The bacterial RNA-binding protein KhpA poses a problem of mixed chemistry. At this site, helices and strands present nonpolar side chains among acidic and basic ones, so a binder has to cover greasy surface while accommodating charges of both signs.

Target sequence: MEELMRLITSYIVDEPETIDIECNEEPNCQEVTLKVPEIYMGKVIGKNGRIAKAIRLIANVKTNKNSKKVYVNIVSKDG

Starting binder, a 125-residue nanobody: EVQLVESGGGLVQPGGSLRLSCAASGFTSKFGSMAWFRQAPGKEREGVSGINLYTGETYYADSVKGRFTISSDNAKNTVYLQMNSLRPEDTAVYYCARSEYYSNPLEGPPRYFYWGKGTLVTVSS

The two are predicted to dock like this:
Amino acid sequence: MEELMRLITSYIVDEPETIDIECNEEPNCQEVTLKVPEIYMGKVIGKNGRIAKAIRLIANVKTNKNSKKVYVNIVSKDG
Amino acid sequence: EVQLVESGGGLVQPGGSLRLSCAASGFTSKFGSMAWFRQAPGKEREGVSGINLYTGETYYADSVKGRFTISSDNAKNTVYLQMNSLRPEDTAVYYCARSEYYSNPLEGPPRYFYWGKGTLVTVSS
């Protein structure tokens, strides 16, 4: 999951290495948190949330019968 | 310090209206979300309505769509829930919640929420 989020964010922002990606595995779901510098928050969210919605759709593509629901959280780094 | 203060609860007859307010302080991010949850006696807490503060996107539980309206006044750090056409099954303690995360505040585990103390709404003859 972290590698997928790194790949996706590399197409959205100029400095994808400045985004911190945290992944937590739970029994019934997976949680992914993108900690984004404030200057990139608008790009990651997109107009009317369209980029963030696309990220969530991609993260929830089932690859096998054991694929879990993925919750993608986006937060501003440094406040 | 972080603080959420709800107001506007009370007793109202069926078909009536109430407006709930939630004033937030101590939050610095404009990218967060706010939501209203409710818990009736003997029931699990459920999401009612939410709003993303940056985009203005709104969310509603099916049971309140068309009757409830969420709005924000970002200059006052306040979110409102206008409740119209109230029914006895709307009786609950209503909680304001705020997250610093951009997400759908009514979906997924709400573990990053700061919670208010709640305000009681009673819909009864």
């Amino acid at each position: 999951m972290e590698e997928l989020m790194r790949l996706i964010t590399s197409y959205i922002v100029d400095e994808p290495e400045t985004i911190d990606i945290e992944c937590n595995e739970e029994p019934n779901c997976q949680e992914v948190t993108l900690k984004v510098p404030e200057i990139y928050m608008g790009k990651v969210i997109g107009k009317n949330g369209r980029i963030a919605k696309a990220i969530r759709l991609i993260a929830n593509v089932k690859t096998n019968k054991n694929s879990k629901k993925v919750y993608v959280n986006i937060v501003s780094k440094d406040g | 310090e972080v603080q959420l203060v709800e107001s506007g609860g009370g007793l109202v007859q069926p078909g009536g209206s109430l407006r709930l307010s939630c004033a937030a302080s101590g939050f610095t991010s404009k990218f967060g979300s706010m939501a209203w949850f409710r818990q009736a006696p003997g029931k699990e807490r459920e999401g009612v309505s939410g709003i993303n503060l940056y985009t203005g996107e709104t969310y509603y539980a099916d049971s309140v769509k068309g009757r409830f309206t969420i709005s924000s006044d970002n200059a006052k750090n306040t979110v409102y829930l206008q409740m119209n056409s109230l029914r006895p099954e709307d009786t609950a303690v209503y909680y304001c919640a705020r997250s610093e995360y951009y997400s759908n505040p009514l979906e997924g585990p709400p573990r990053y929420f700061y919670w208010g103390k709640g305000t009681l709404v009673t819909v009864s003859s």

All structures here are computed, and every verdict on binding comes from a predicted score for the interface, not from a measurement. Numbering runs sequentially along each chain and follows no antibody scheme. Each candidate carries mutations in the binder and is compared with the parent, the best design up to that point.

In the starting model, binder Phe31 (CDR1) and Tyr54 (CDR2) lie against the helical surface around target Ile45, and binder Glu57 pairs with target Lys53. CDR3 reaches from the helices across the strands.

## Candidate 1

The mutation p.Arg111Asn gives a large predicted loss. In the parent, this CDR3 arginine forms a salt bridge with Glu31 on a target strand. With asparagine, the binder cannot be placed reliably. A short, neutral amide probably lacks both the reach and the charge to engage the carboxylate.

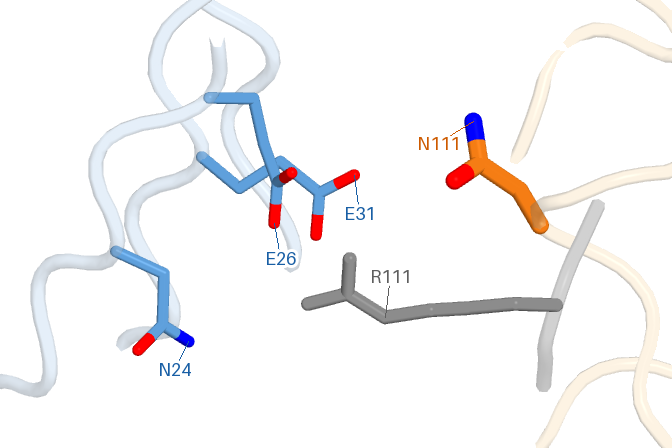
The p.Arg111Asn variant laid onto the parent's pose, with the old side chain gray, the new one orange, and target Asn24, Glu26 and Glu31 blue. Here and below, any dashes link polar atoms that lie close in one sampled model; the text counts only contacts that most of the models share.

## Candidate 2

With p.Tyr101Ala, predicted affinity is essentially unchanged, and the parent stays. The CDR3 tyrosine rests on target strand residues Thr33, Asn73 and Val75. Alanine reaches only Asn73, while binder Arg111 adds packing against target Glu31. The ring appears to contribute less than its footprint suggests.

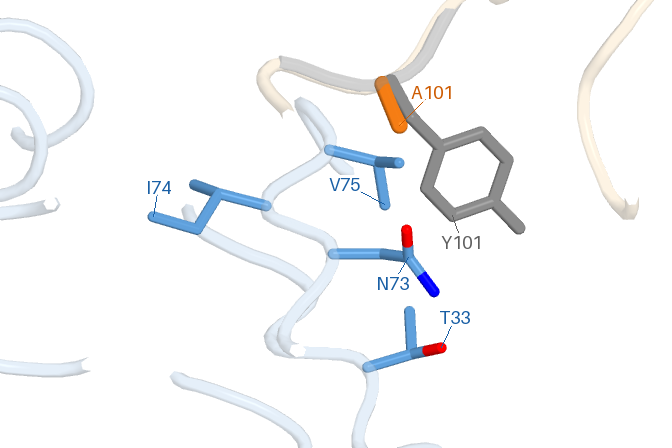
The p.Tyr101Ala site beside target Thr33, Asn73, Ile74 and Val75.

## Candidate 3

Combining p.Ser103Met, p.Arg111Gln and p.Tyr112Ser makes a design far inferior by the score, with no dependable binding pose. In the parent, Ser103 only grazes target Arg56, Val72 and Asn73, and binder Tyr112 only grazes target Glu31, Thr33 and Asn73. Removing the binder's Arg111 salt bridge is a plausible cause, given candidate 1, but the mutations cannot be separated here.

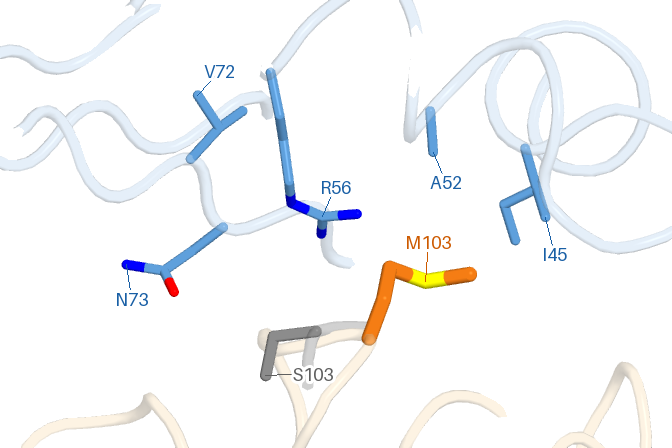
The p.Ser103Met site, laid onto the parent's pose, near target Arg56, Val72 and Asn73.

## Candidate 4

Predicted affinity decreases sharply with p.Tyr101Glu. Where tyrosine covers target Thr33, Asn73 and Val75, glutamate yields no trustworthy complex. Since alanine is tolerated, the missing ring is an unlikely explanation. More likely, a carboxylate is costly to strip of water against these uncharged residues.

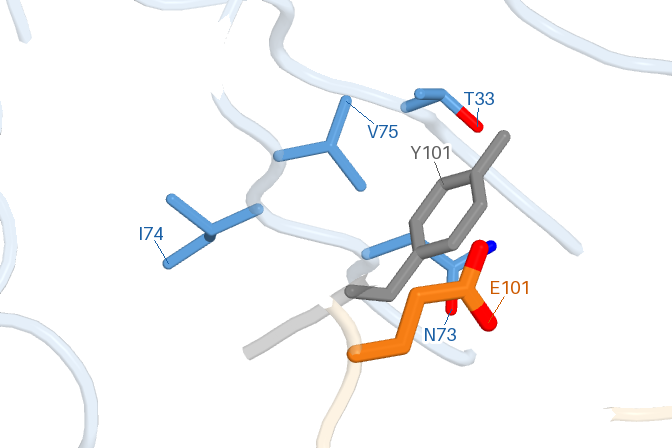
The p.Tyr101Glu site with target Thr33, Asn73, Ile74 and Val75.

## Candidate 5

Together, p.Phe31Tyr, p.Ser103Gly and p.Asn104Tyr produce a predicted gain, and all three pass into the new parent.

Binder Asn104 has no consistent partner, whereas Tyr104 lies against target Arg56, Tyr71 and Val72 and hydrogen-bonds to Arg56 and the Val72 backbone. Binder Gly103 replaces serine's glancing contacts with a backbone hydrogen bond to target Arg56. In CDR1, Tyr31 keeps phenylalanine's packing on target Met41 and Ile45, though not on Glu38 and Ser76. Elsewhere, binder Thr55 now meets target Asn48, and binder Glu107 meets target Tyr71.

Glycine may let the loop bend so that the neighbouring tyrosine can offer both a flat surface and a polar group, but no single mutation can be given the credit.

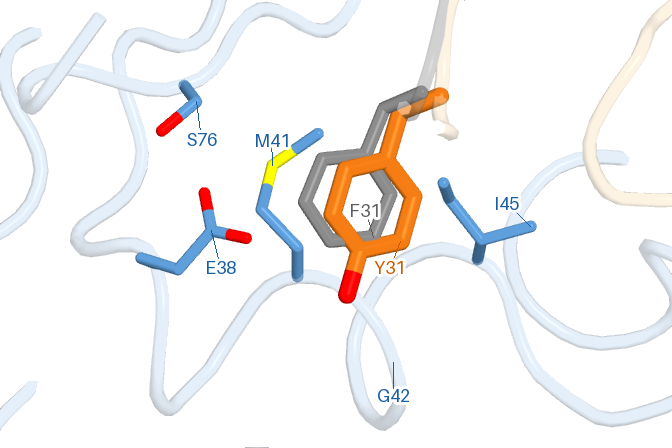
The p.Phe31Tyr site among target Glu38, Met41, Ile45 and Ser76.

## Candidate 6

The set p.Asn52Leu, p.Gly108Asn and p.Arg111Asn comes out about level by the score and is not kept. Binder position 52 has no stable target contact with either side chain. Binder Asn111 gives up the salt bridge and only brushes target Glu31 and Asn73. Binder Asn108, however, hydrogen-bonds to Glu31 and leans on target Tyr71, which glycine hardly reaches, while binder Pro109 loses its hold on that ring. The accompanying mutations seem to offset the missing arginine.

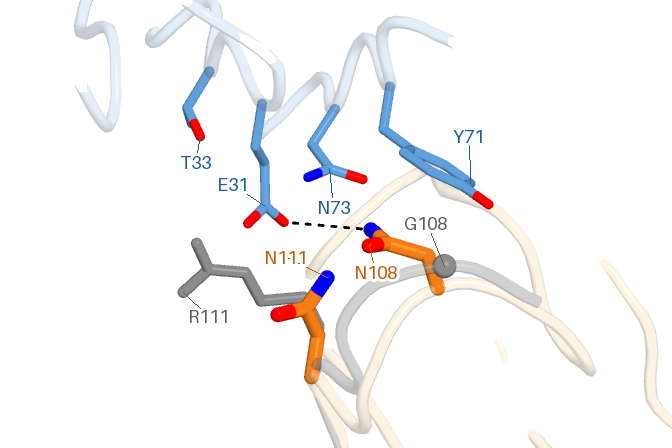
The p.Arg111Asn and p.Gly108Asn sites with target Glu31, Thr33, Tyr71 and Asn73.

## Candidate 7

Introducing p.Tyr101Val, p.Tyr104Glu and p.Pro109Asp is expected to hurt. Binder Val101 keeps target Asn73 and Val75 but not Thr33. Binder Glu104 retains just a faint contact with target Arg56, and the hydrogen bond from binder Gly103 disappears. At binder position 109, proline's packing on target Cys29, Glu31 and Tyr71 gives way to a negative charge near Glu31.

Repulsion and lost aromatic packing may both contribute. New contacts in CDR1, including a salt bridge from Lys30 to target Glu38, do not make up the difference.

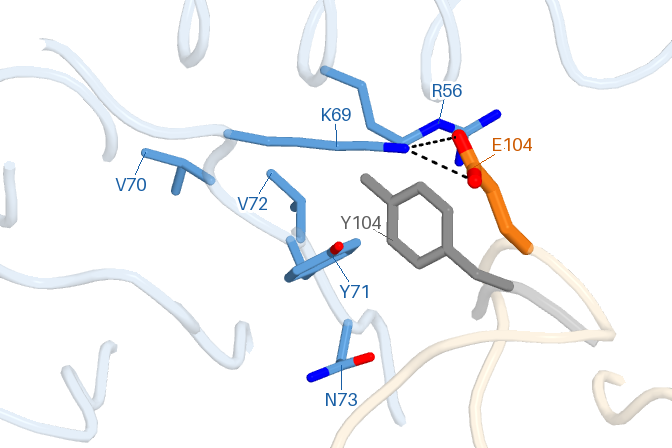
The p.Tyr104Glu site near target Arg56, Tyr71 and Val72.

## Candidate 8

On its own, p.Gly108Asn brings a predicted loss. The asparagine again hydrogen-bonds to target Glu31, but binder Glu107 and Pro109 both come off target Tyr71, and Pro109 also leaves Glu31. The added bond apparently does not repay the disturbed packing around it.

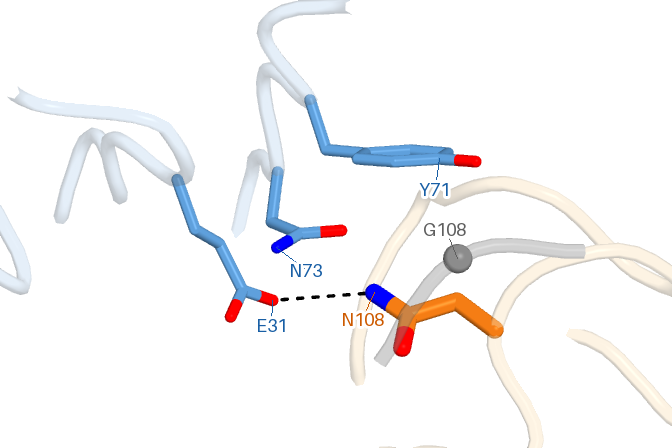
The p.Gly108Asn site beside target Glu31, Tyr71 and Asn73.

## Candidate 9

When p.Arg111Asn is made alone in the current parent, predicted affinity decreases steeply. The partner for target Glu31 is gone, and the model finds no convincing pose. The contacts acquired in candidate 5 evidently cannot stand in for the salt bridge, which supports reading candidate 6 as compensation.

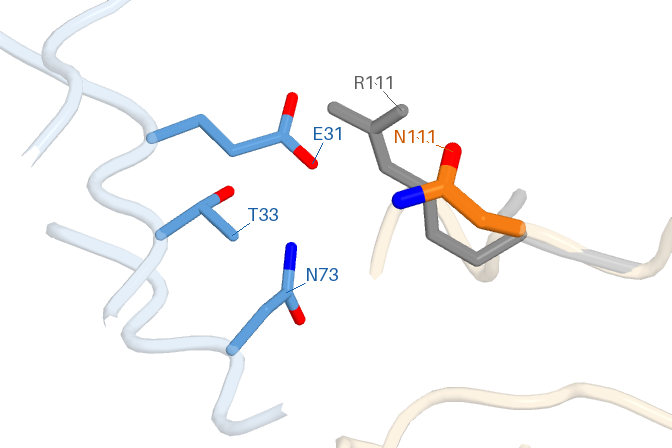
The p.Arg111Asn site with target Glu31, Thr33 and Asn73.

## Candidate 10

The mutation p.Pro110Gly is expected to hurt badly. Neither residue keeps up a contact with the target, yet packing is lost elsewhere: binder Thr55, Tyr101 and Tyr102 no longer rest on target Asn48, Thr33 and Arg56, respectively. Added contacts from binder Tyr31 and Arg111 do not compensate. Proline restricts the backbone while glycine frees it, so Pro110 probably holds CDR3 in shape.

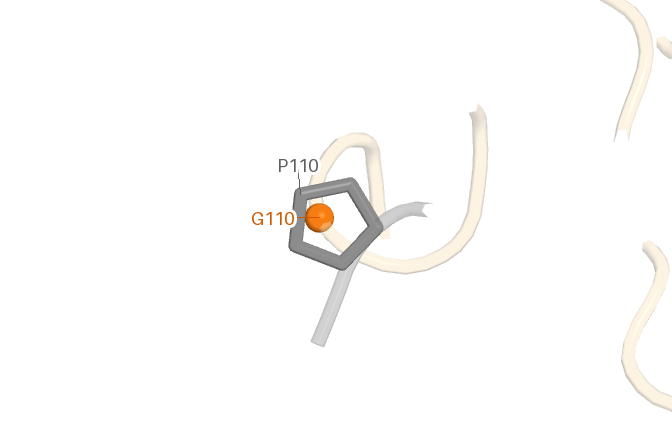
The p.Pro110Gly site, with no target residue close enough to draw.

## Candidate 11

A large predicted loss follows p.Tyr31Ala, p.Tyr102Val and p.Gly103Gln, and the binder's placement becomes uncertain. In the parent, Tyr31 covers target Met41 and Ile45. Binder Tyr102 nestles among target Ile45, Ala52, Arg56 and Ile74, and binder Gly103 bonds to Arg56. Shrinking both aromatics would remove much nonpolar surface, and glutamine may crowd the loop, but the share of each is unknown.

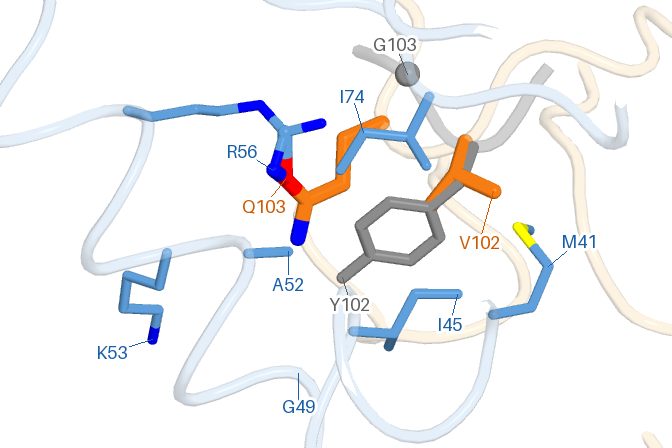
The p.Tyr102Val and p.Gly103Gln sites near target Ile45, Ala52, Arg56 and Ile74.

## Candidate 12

With p.Gly108Asp, the design is far inferior by the score. Glycine lightly touches target Tyr71, whereas aspartate finds no lasting partner. Binder Thr55, Tyr101 and Tyr102 lose the same packing as in candidate 10, although binder Tyr31 gains contacts. Taken with candidate 8, this suggests that the loop prefers glycine's backbone freedom here, and an unpaired charge may add to the cost.

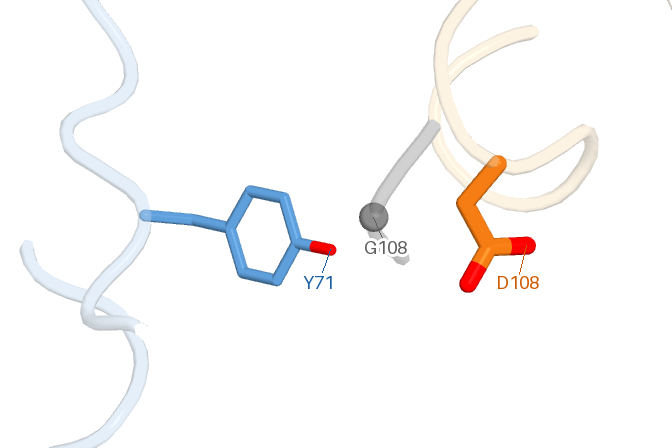
The p.Gly108Asp site beside target Tyr71.

## Candidate 13

Predicted affinity decreases greatly with p.Thr55Leu, p.Glu100Asp and p.Tyr104Arg. Binder Leu55 still rests on target Asn48, and binder position 100 stays at the fringe, near target Val75. Binder Arg104 keeps none of tyrosine's contacts, and its neighbours Tyr101, Tyr102 and Gly103 also lose interactions. Repulsion from target Arg56 is a reasonable suspect, although the arginine is not tested alone.

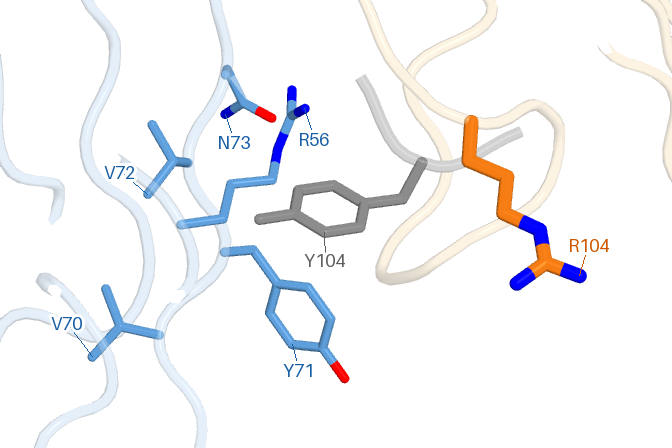
The p.Tyr104Arg site with target Arg56, Tyr71 and Val72.

## Candidate 14

With p.Asn52Leu alone, predicted affinity increases, and this candidate becomes the parent. Neither side chain at this CDR2 position engages the target consistently, so the contacts do not explain the result. The same mutation may have supplied some of the compensation in candidate 6.

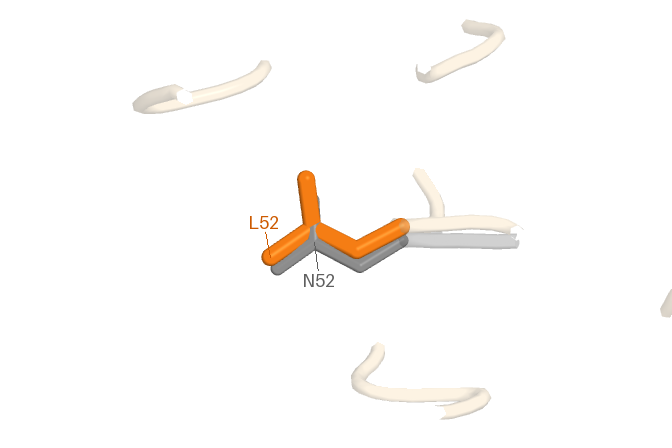
The p.Asn52Leu site, with no target residue near enough to show.

## Candidate 15

The mutation p.Tyr102Phe gives a predicted loss. Phenylalanine preserves the packing on target Ile45, Ala52 and Ile74, along with the backbone hydrogen bonds to Arg56 and Ile74, but it no longer packs against Arg56. The hydroxyl may help seat the ring at the polar edge of this otherwise hydrophobic patch.

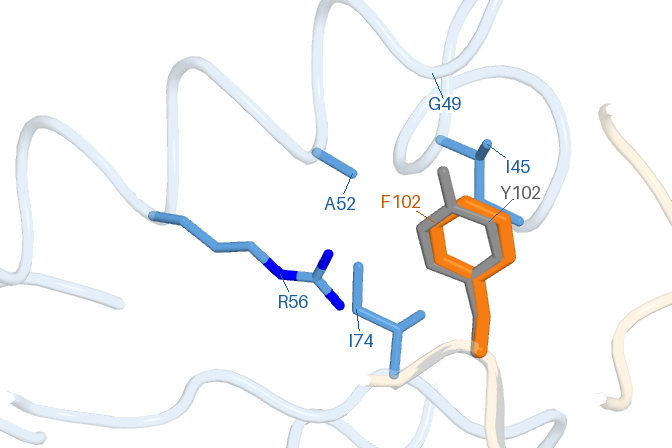
The p.Tyr102Phe site among target Ile45, Ala52, Arg56 and Ile74.

## Candidate 16

Making p.Tyr104Leu is expected to hurt severely. Tyrosine's network with target Arg56, Tyr71 and Val72 is replaced by a marginal contact with Asn73. Binder Tyr102 also loses its packing and hydrogen bond with Arg56, and binder Tyr101 leaves target Thr33. Hydrophobicity alone seems insufficient, since leucine has neither a flat ring nor a hydrogen-bonding tip.

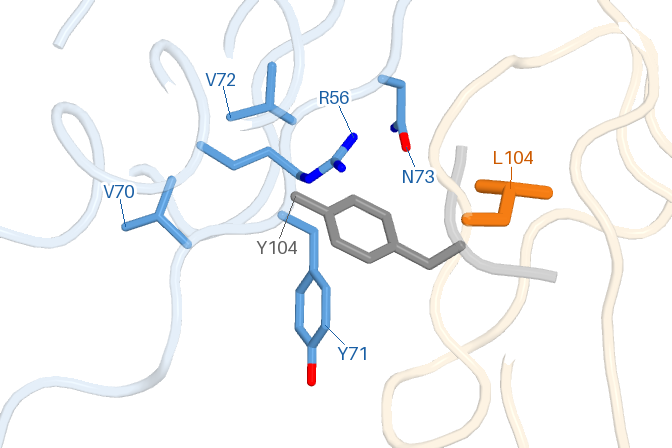
The p.Tyr104Leu site near target Arg56, Tyr71, Val72 and Asn73.

## Candidate 17

The p.Tyr102Arg candidate is far inferior by the score. The parent's tyrosine fits against target Ile45, Ala52, Arg56 and Ile74, but with arginine no credible pose emerges. A positive charge is probably ill suited to a largely nonpolar patch bordered by another arginine.

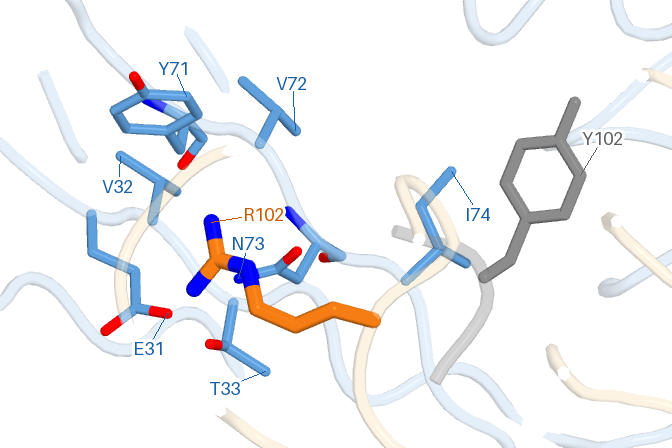
The p.Tyr102Arg variant laid onto the parent's pose, with target residues including Glu31, Thr33, Tyr71 and Ile74.

## The resulting design

Candidate 14 is the best design overall, carrying p.Phe31Tyr, p.Asn52Leu, p.Ser103Gly and p.Asn104Tyr. It represents a large predicted gain over the start, and its interface is modelled with moderate confidence.

Final sequence: EVQLVESGGGLVQPGGSLRLSCAASGFTSKYGSMAWFRQAPGKEREGVSGILLYTGETYYADSVKGRFTISSDNAKNTVYLQMNSLRPEDTAVYYCARSEYYGYPLEGPPRYFYWGKGTLVTVSS

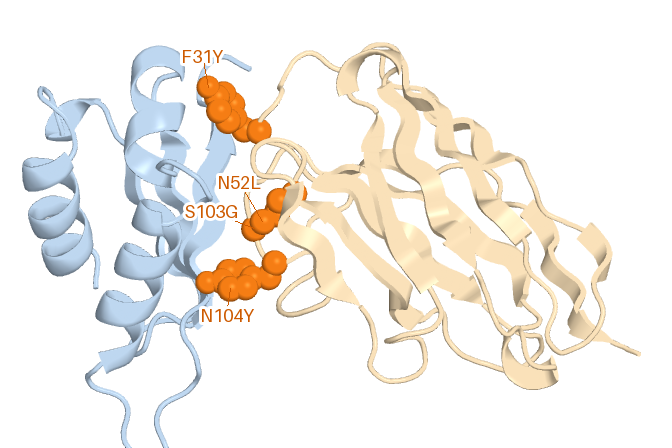
The whole final complex, with the target pale blue, the binder pale orange and the side chains that differ from the start as orange spheres.

## What KhpA asks of a binder

The predictions favor an interface built around CDR3 tyrosines. Binder Tyr102 covers target Ile45, Ala52 and Ile74 and pairs backbone to backbone with Ile74. Binder Tyr104 lies on target Tyr71 and Val72, and both tyrosines engage target Arg56, as does the backbone of Gly103 between them. Binder Tyr31 and Tyr54 extend the aromatic cover around target Ile45, though neither is tested alone.

Around this core, the models favor complementary charge, most clearly binder Arg111 opposite target Glu31. Binder Glu57 and Glu107 pair with target Lys53 and Lys69, but their contributions are untested. Binder Gly108 and Pro110 are preferred, probably for loop shape, and so is Leu52, for reasons that remain unclear. Binder position 101 accepts either tyrosine or alanine.

The predictions argue against glutamate at binder position 101, phenylalanine or arginine at 102, leucine at 104, and removing Arg111 without compensation. Charged residues at 104 and aspartate at 109 also look unfavorable, on the weaker evidence of combined mutations. A new hydrogen bond is not expected to help here if it costs the loop its existing packing.